# A nanobody against a Streptomyces LexA DNA-binding domain

The target is a LexA repressor DNA-binding domain-containing protein from Streptomyces, and the sequence used may represent a single domain.

Target sequence: MSQRPSERQVQIMRALRTWIADHGKGPSVRQLGGLVGLCSTGSVAYQLDRLEAQGLISRSDRPWRSVRLGS

Starting nanobody: QVQLVESGGGSVQPGESLRLSCQASGRNANLVEMAWYRQAPGKQRELVARIFYDGETDYGDSAWGRFTISRDNTRNTVYLQMTSLNVEDTAVYYCNGARLRLGGTFSIESYWGRGTQVTVSS

The predicted pose of the binder on its target:
């Protein structure tokens, strides 16, 4: 039952959802760091690793593998 | 892959209530956002309500004051409690789910259920 994301992780998920709604495409990892006030890509990567471990974000095995262009 | 299965639809009289359920199943069925949409004959599909993983909600105009969305993250299930139903609520109700994906940039994977019919008639 202790699988609730942290407040920072919820902030990240909301920032991503809002960005995609506003722009029709997702931000880069660096842009995400700027959006949520994280000062390094290492800090962003750590939070993304935790989100992935919780099943709240998935990663493709290749960056361009997503066929949902423009979505 | 995630599958969404709706249940709880049916026929009721005006003024009655229904509770719709939608369960997400499959590998990594933890969806960041879940929602209900509906489509009446001859009309465009419209948002009824959506709920974020942390429980924050957003309601479309059609649901104002009468419907409540909730989710149970331990069961990967979203609910729509509909009260004070009227004939204008007759529609197919669709469950929708969104998962965040990183593949170069961030994107949303969207999943849809088959829908469940709600009919309100006297």
């Amino acid at each position: 039952m202790s699988q609730r994301p942290s407040e920072r992780q919820v902030q990240i998920m909301r920032a991503l959802r809002t960005w995609i709604a506003d722009h029709g495409k997702g931000p880069s990892v660096r842009q995400l760091g700027g959006l949520v006030g994280l000062c390094s890509t290492g800090s962003v990567a750590y939070q993304l690793d935790r989100l992935e471990a919780q099943g709240l974000i998935s990663r493709s095995d290749r960056p361009w593998r997503s066929v949902r262009l423009g979505s | 892959q995630v599958q969404l299965v709706e249940s709880g639809g049916g026929s009721v009289q005006p003024g009655e209530s229904l509770r719709l359920s939608c369960q997400a199943s499959g590998r990594n069925a933890n969806l960041v956002e879940m929602a209900w949409y509906r489509q009446a004959p001859g009309k465009q599909r419209e948002l009824v309500a959506r709920i974020f993983y942390d429980g924050e909600t957003d309601y479309g105009d059609s649901a104002w004051g009468r419907f409540t969305i909730s989710r149970d993250n331990t069961r990967n299930t979203v609910y729509l409690q509909m009260t004070s139903l009227n004939v204008e609520d007759t529609a197919v109700y669709y469950c929708n789910g969104a998962r965040l994906r990183l593949g170069g940039t961030f994107s949303i994977e969207s999943y849809w259920g088959r829908g469940t019919q709600v009919t309100v008639s006297s």

The site combines helical residues, including the target's Val10, Met13, Leu16, Ile20, Leu32 and Leu48, with loops around Pro27 and from Gly55 to Ser60. Its largely nonpolar surface is bordered by Arg14 and Arg17.

All structures here are computed models, and every binding outcome is a prediction drawn from them, not a measurement. Numbering runs sequentially along each chain, without an antibody scheme. Each variant changes the nanobody and is compared with the incumbent, the best design so far.

## Asp54 to Thr, Phe106 to Gly, Glu109 to Met

With Asp54 to Thr, Phe106 to Gly and Glu109 to Met, predicted affinity decreases sharply. The variant has no reliable pose, so only the old contacts offer clues. In CDR2, Asp54 forms a salt bridge with the target's Arg14. In CDR3, Phe106 nestles among the target's Leu16, Pro27, Val29, Leu32, Leu48 and Ile57, while Glu109 is peripheral. Losing the ring is a plausible cause, though it is not tested alone.

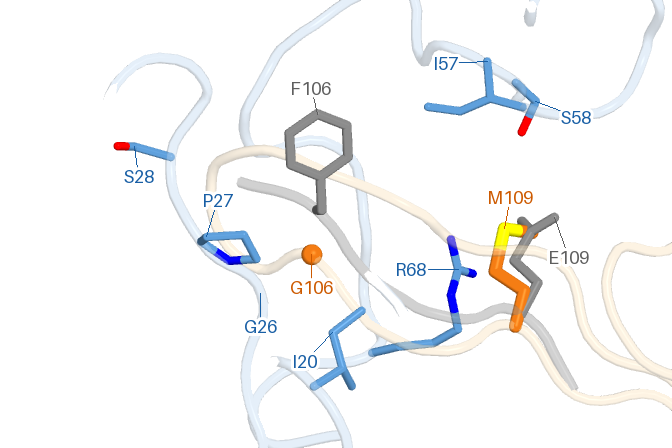
Phe106 to Gly and Glu109 to Met are overlaid on the earlier pose near target Pro27, Ile57 and Ser58, with old side chains gray, new ones orange and target residues blue. Here and below, any dashes link polar atoms that lie close in one sampled model; the text goes by what most predictions agree on, which may be fewer bonds.

## Arg101 to Gly, Thr105 to Leu, Glu109 to Gln

A variant combining Arg101 to Gly, Thr105 to Leu and Glu109 to Gln is predicted to bind more weakly. In the incumbent, Arg101 rests against the target's Ser60 and Thr105 against its Pro27. Glycine might loosen CDR3, but the new pose is too uncertain to tell.

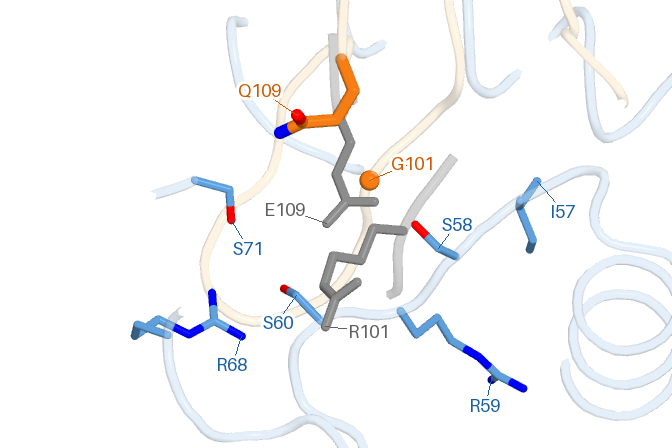
Arg101 to Gly and Glu109 to Gln are shown near target Ser58, Arg59 and Ser60.

## Asn30 to Leu, Gly103 to Ile, Gly104 to Trp

Together, Asn30 to Leu, Gly103 to Ile and Gly104 to Trp are predicted to diminish binding. No dependable pose emerges. Leucine cannot reproduce the side-chain hydrogen bonding of Asn30, which in CDR1 reaches the backbone of the target's Gln54. The two CDR3 glycines make little contact, but bulky replacements could restrict how the loop turns.

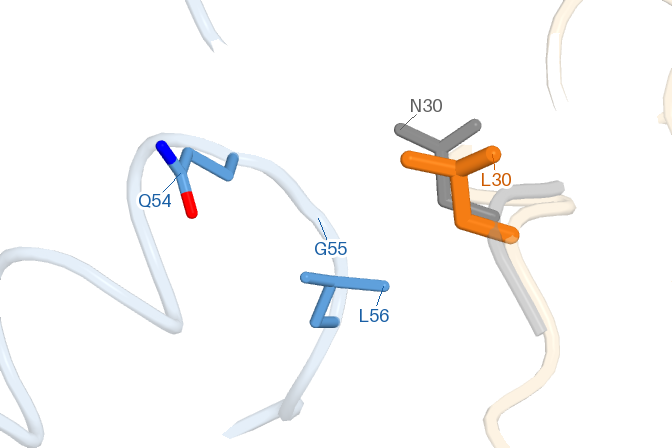
Asn30 to Leu is shown beside target Gln54, Gly55 and Leu56.

## Tyr53 to Lys, Arg101 to Lys, Ser107 to Asn

Changing Tyr53 to Lys, Arg101 to Lys and Ser107 to Asn is predicted to destabilize the complex greatly. Tyr53 of CDR2 lies against the target's Pro5 and Leu56, nonpolar partners poorly suited to a charged amine. The other changes look milder, Ser107 only grazing the target's Ile20, but without a trustworthy pose this remains inference.

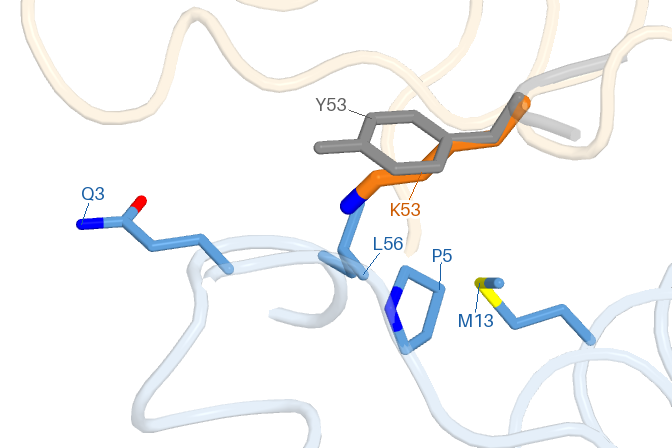
Tyr53 to Lys is overlaid on the earlier pose near target Pro5, Met13 and Leu56.

## Asn30 to Ser, Gly104 to Ile

Asn30 to Ser with Gly104 to Ile leaves predicted affinity essentially unchanged, and the starting design remains the incumbent. Ser30 gives up the hydrogen bond to the target's Gln54 and touches its Leu56 instead, while the nanobody's Asn28 settles against target Gly55. Ile104 finds no lasting partner. The hydrogen bond therefore appears replaceable.

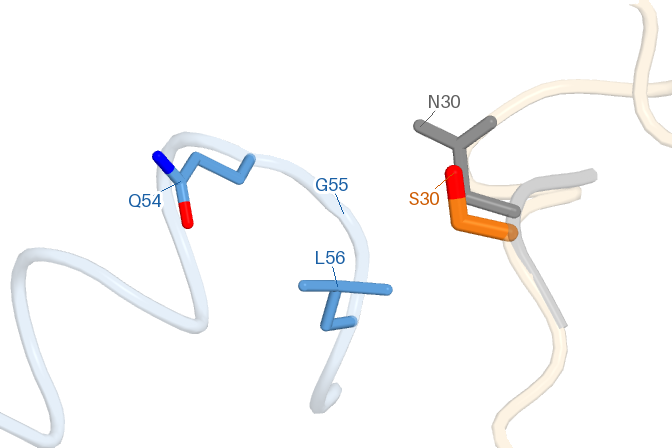
Asn30 to Ser is shown with target Gln54, Gly55 and Leu56.

## Asp54 to Trp, Ile108 to Leu

With Asp54 to Trp and Ile108 to Leu, predicted affinity increases, and this variant becomes the incumbent. Position 54 loses its salt bridge, but the indole spreads across the target's Val10, Met13 and Arg14, taking over the Met13 and Arg14 contacts of the nanobody's Phe52. In CDR3, Leu108 keeps the contact with target Ile20 and adds Arg17. Covering nonpolar surface, including the hydrocarbon stems of the arginines, may outweigh an exposed charge pair, although either change could contribute.

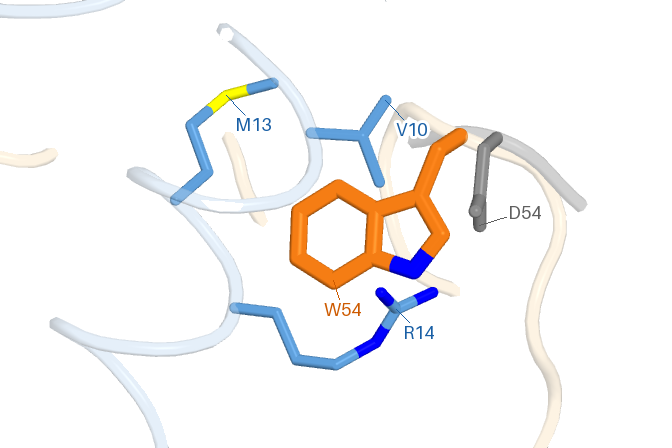
Asp54 to Trp is shown against target Val10, Met13 and Arg14.

## Phe52 to Arg, Leu100 to Glu, Arg101 to Asn

The combination of Phe52 to Arg, Leu100 to Glu and Arg101 to Asn is far inferior by the score. Modeling yields no credible pose. In the incumbent, Leu100 of CDR3 sits among the target's Met13, Leu16 and Ile57, where burying a carboxylate should be costly. Arg52 would also bring positive charge toward the target's Arg17.

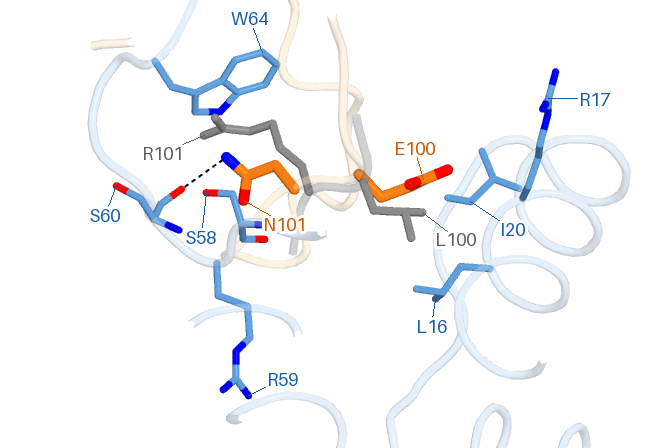
Leu100 to Glu and Arg101 to Asn are shown near target Leu16, Ile20 and Ser58 to Ser60.

## Trp54 to Val, Arg99 to Gln, Phe106 to Leu

A variant carrying Trp54 to Val, Arg99 to Gln and Phe106 to Leu is predicted to bind much more weakly. The pose shifts, and Val54 reaches only the target's Ser6. Leu106 keeps target Leu32 and Leu48 and the backbone hydrogen bond to Pro27, but loses the ring's wider contacts. Gln99 drops a marginal contact with target Ser58. Shrinking both aromatic side chains probably leaves too much surface uncovered.

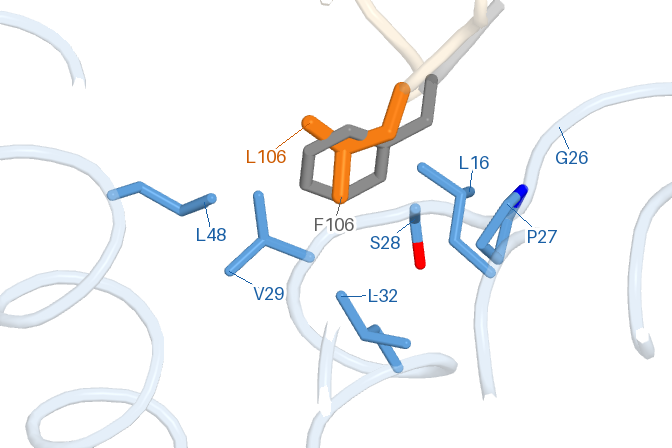
Phe106 to Leu is shown among target Leu16, Pro27, Val29, Leu32 and Leu48.

## Trp54 to Phe, Ser110 to Ala

Predicted affinity decreases with Trp54 to Phe and Ser110 to Ala. Position 110 has no steady target contact before or after, which points toward position 54. Phe54 retains the target's Val10 and Met13 and gains Pro5, but releases Arg14. The nanobody's Phe52 returns to target Met13 and Arg14, while its Tyr53 leaves Pro5. The larger indole seems to fit this surface better.

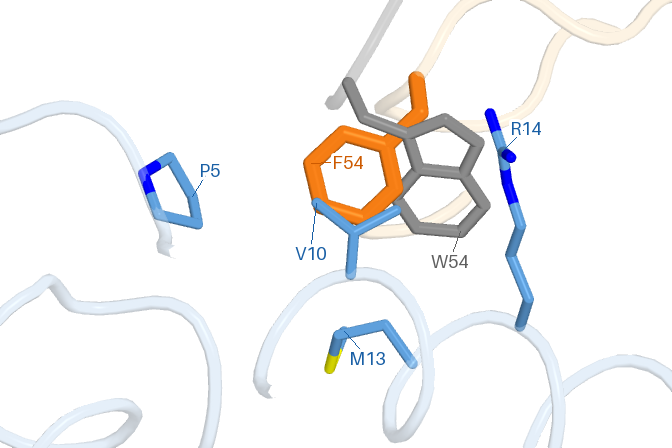
Trp54 to Phe is shown with target Pro5, Val10, Met13 and Arg14.

## Arg50 to Phe, Arg99 to Tyr, Phe106 to Asp

Arg50 to Phe, Arg99 to Tyr and Phe106 to Asp together are predicted to diminish binding severely. Replacing Arg50 in CDR2 removes a like charge near the target's Arg17, which might help in isolation. Asp106, however, would put a charge into the hydrophobic pocket that held the ring. That is the likeliest explanation, though no firm pose confirms it.

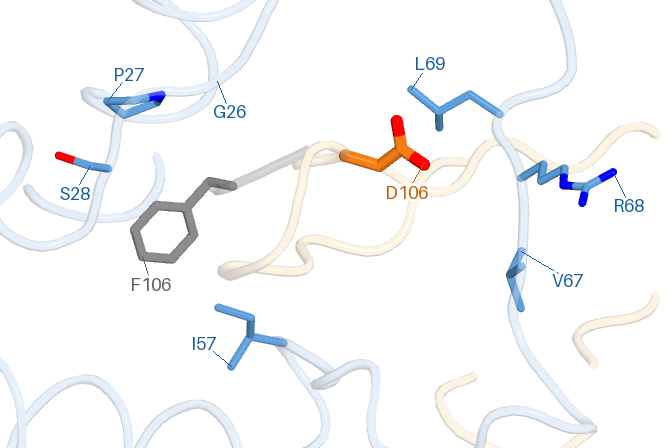
Phe106 to Asp is overlaid on the earlier pose near target Gly26, Pro27, Ser28 and Ile57.

## Val32 to Gly, Leu100 to Asn

Pairing Val32 to Gly with Leu100 to Asn is predicted to destabilize the complex markedly. Val32 in CDR1 and Leu100 both cover the target's Met13 in the incumbent. The variant's placement is uncertain, but deleting one side chain and making the other polar plausibly undermines that shared patch.

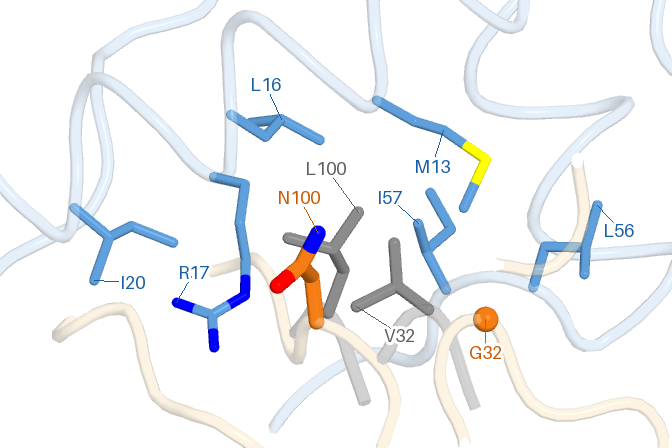
Leu100 to Asn and Val32 to Gly are shown around target Met13, Leu16 and Ile57.

## Asn28 to Ile, Leu100 to Phe, Phe106 to Ile

With Asn28 to Ile, Leu100 to Phe and Phe106 to Ile, predicted binding holds about level, so the incumbent stays. Phe100 keeps leucine's partners and adds the target's Ile20 and a backbone hydrogen bond to Leu56. Ile106 covers less than the ring did but retains target Leu16, Leu32 and Leu48, and the nanobody's Leu102 moves onto Leu48 and Ile57. Position 28 stays marginal. Gains nearby may offset the smaller side chain at 106.

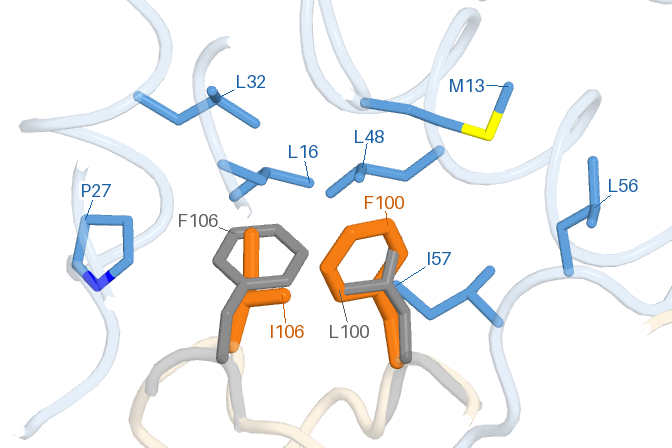
Phe106 to Ile and Leu100 to Phe are shown among target Met13, Leu16, Leu32, Leu48 and Ile57.

## Asn28 to His, Asn30 to Ile, Leu100 to Met

A variant with Asn28 to His, Asn30 to Ile and Leu100 to Met is predicted to bind more tightly and becomes the incumbent. The pose shifts. Ile30 lies against the target's Gly55 and Leu56 without the hydrogen bond to Gln54, while His28 makes no steady contact. Met100 preserves leucine's contacts and extends to target Ile20, perhaps because its flexible chain follows the nonpolar surface. The contributions cannot be separated.

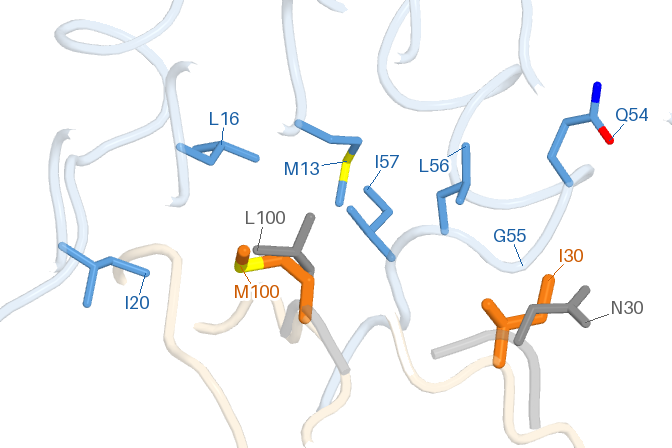
Leu100 to Met and Asn30 to Ile are shown with target Met13, Leu16, Ile20, Gly55 and Leu56.

## Phe52 to Val, Arg99 to Lys, Gly104 to Arg

Phe52 to Val, Arg99 to Lys and Gly104 to Arg are jointly predicted to boost binding, and all three are carried forward. Val52 still touches the target's Arg17, which now also meets the nanobody's Trp54 and no longer its Leu108. A smaller residue at 52 may make room for the indole. Lys99 has no lasting partner and Arg104 only brushes target Ser28, so contacts reveal little about their roles.

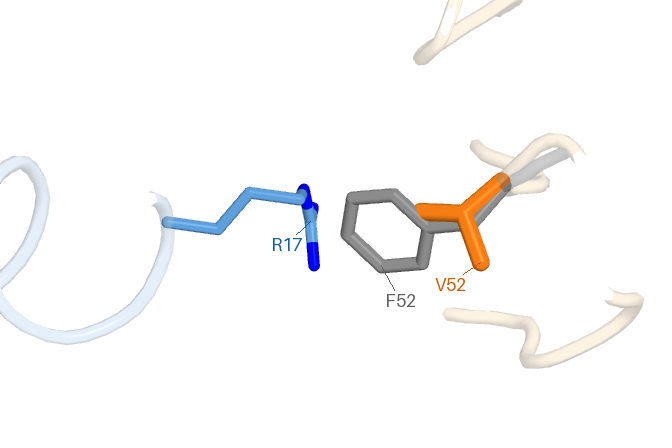
Phe52 to Val is shown beside target Arg17.

## Val32 to Gly, Gly103 to Asn

Val32 to Gly with Gly103 to Asn is inferior by the score. Gly32 loses the target's Met13 and scarcely reaches Leu56. The nanobody's Ile30 also leaves Leu56, and its Val52 and Trp54 leave Arg17. Asn103 only skims target Ser60 to Arg62, and a new hydrogen bond from Lys99 to the backbone of target Gly55 does not make up the difference. Val32 may help seat the surrounding loops.

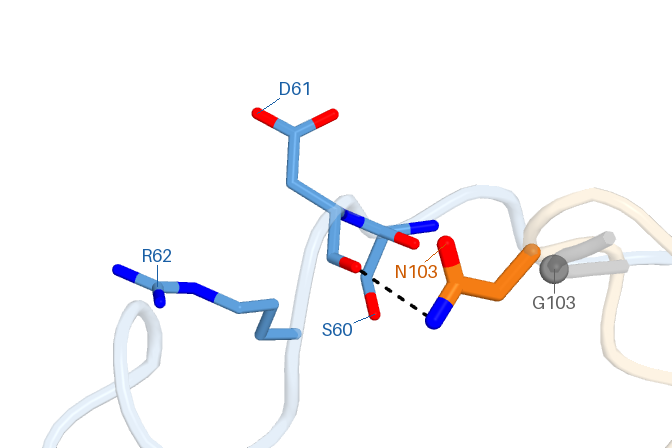
Gly103 to Asn is shown near target Ser60, Asp61 and Arg62.

## Ala29 to Thr, Arg101 to Tyr, Leu102 to Tyr

Predicted affinity decreases with Ala29 to Thr, Arg101 to Tyr and Leu102 to Tyr. Tyr102 leaves the target's Val29 but gains Leu48, Ile57 and hydrogen bonds to Glu52 and Arg59. Tyr101 trades arginine's hydrogen bond to the backbone of target Arg59 for contact with Ser58 and Ser60, and position 29 stays clear of the target. The pose shifts, with the nanobody's Phe106 losing target Ser28 and Ile57, and its Val32 losing Leu56. The new contacts may come at the expense of the established fit.

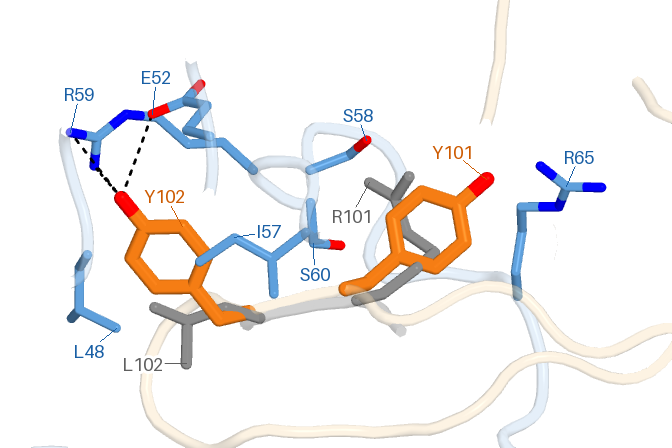
Leu102 to Tyr and Arg101 to Tyr are shown with target Leu48, Glu52 and Ile57 to Ser60.

## What this target wants from a binder

The best design overall differs from the start by Asn28 to His, Asn30 to Ile, Phe52 to Val, Asp54 to Trp, Arg99 to Lys, Leu100 to Met, Gly104 to Arg and Ile108 to Leu. It is far superior to the start by the score, and its interface is modeled with confidence.

Final nanobody: QVQLVESGGGSVQPGESLRLSCQASGRHAILVEMAWYRQAPGKQRELVARIVYWGETDYGDSAWGRFTISRDNTRNTVYLQMTSLNVEDTAVYYCNGAKMRLGRTFSLESYWGRGTQVTVSS

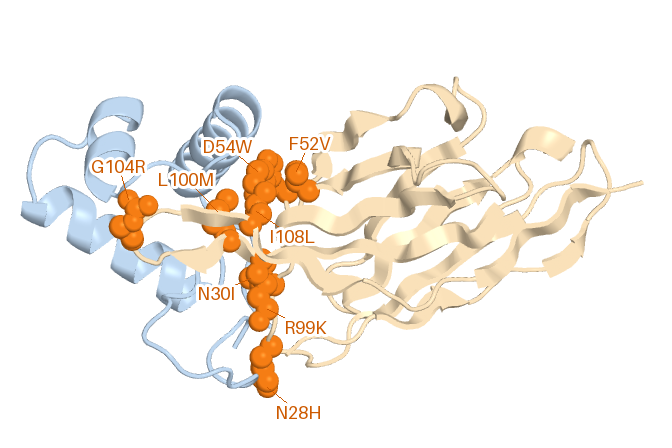
The final complex is shown with the target pale blue, the binder pale orange and side chains that differ from the start as orange spheres.

The predictions favor a hydrophobic CDR3, with Phe106 among the target's Leu16, Val29, Leu32 and Leu48, and a sizable nonpolar residue such as Met100 over its Met13, Leu16, Ile20 and Ile57. Isoleucine at 106 is tolerated in a variant that also has Phe100. Backbone hydrogen bonds tie nanobody positions 100 and 102 to target Ser58 and Ser60, and position 106 to Gly26 and Pro27.

On the helical face, the models favor Trp54 beside a compact Val52, with Val32 covering target Met13. Ile30 and Tyr53 meet the nonpolar edge at target Leu56 and Pro5, while the nanobody's Glu33 and Glu56, both untested, form salt bridges with target Arg17 and Arg14.

The predictions argue against charged or polar residues at 100 and 106, glycine at 32 or 106, and shrinking Trp54. Variants replacing Tyr53, Arg101, Leu102 or Gly103 also score lower. Because the changes all come in groups, these preferences remain inferences.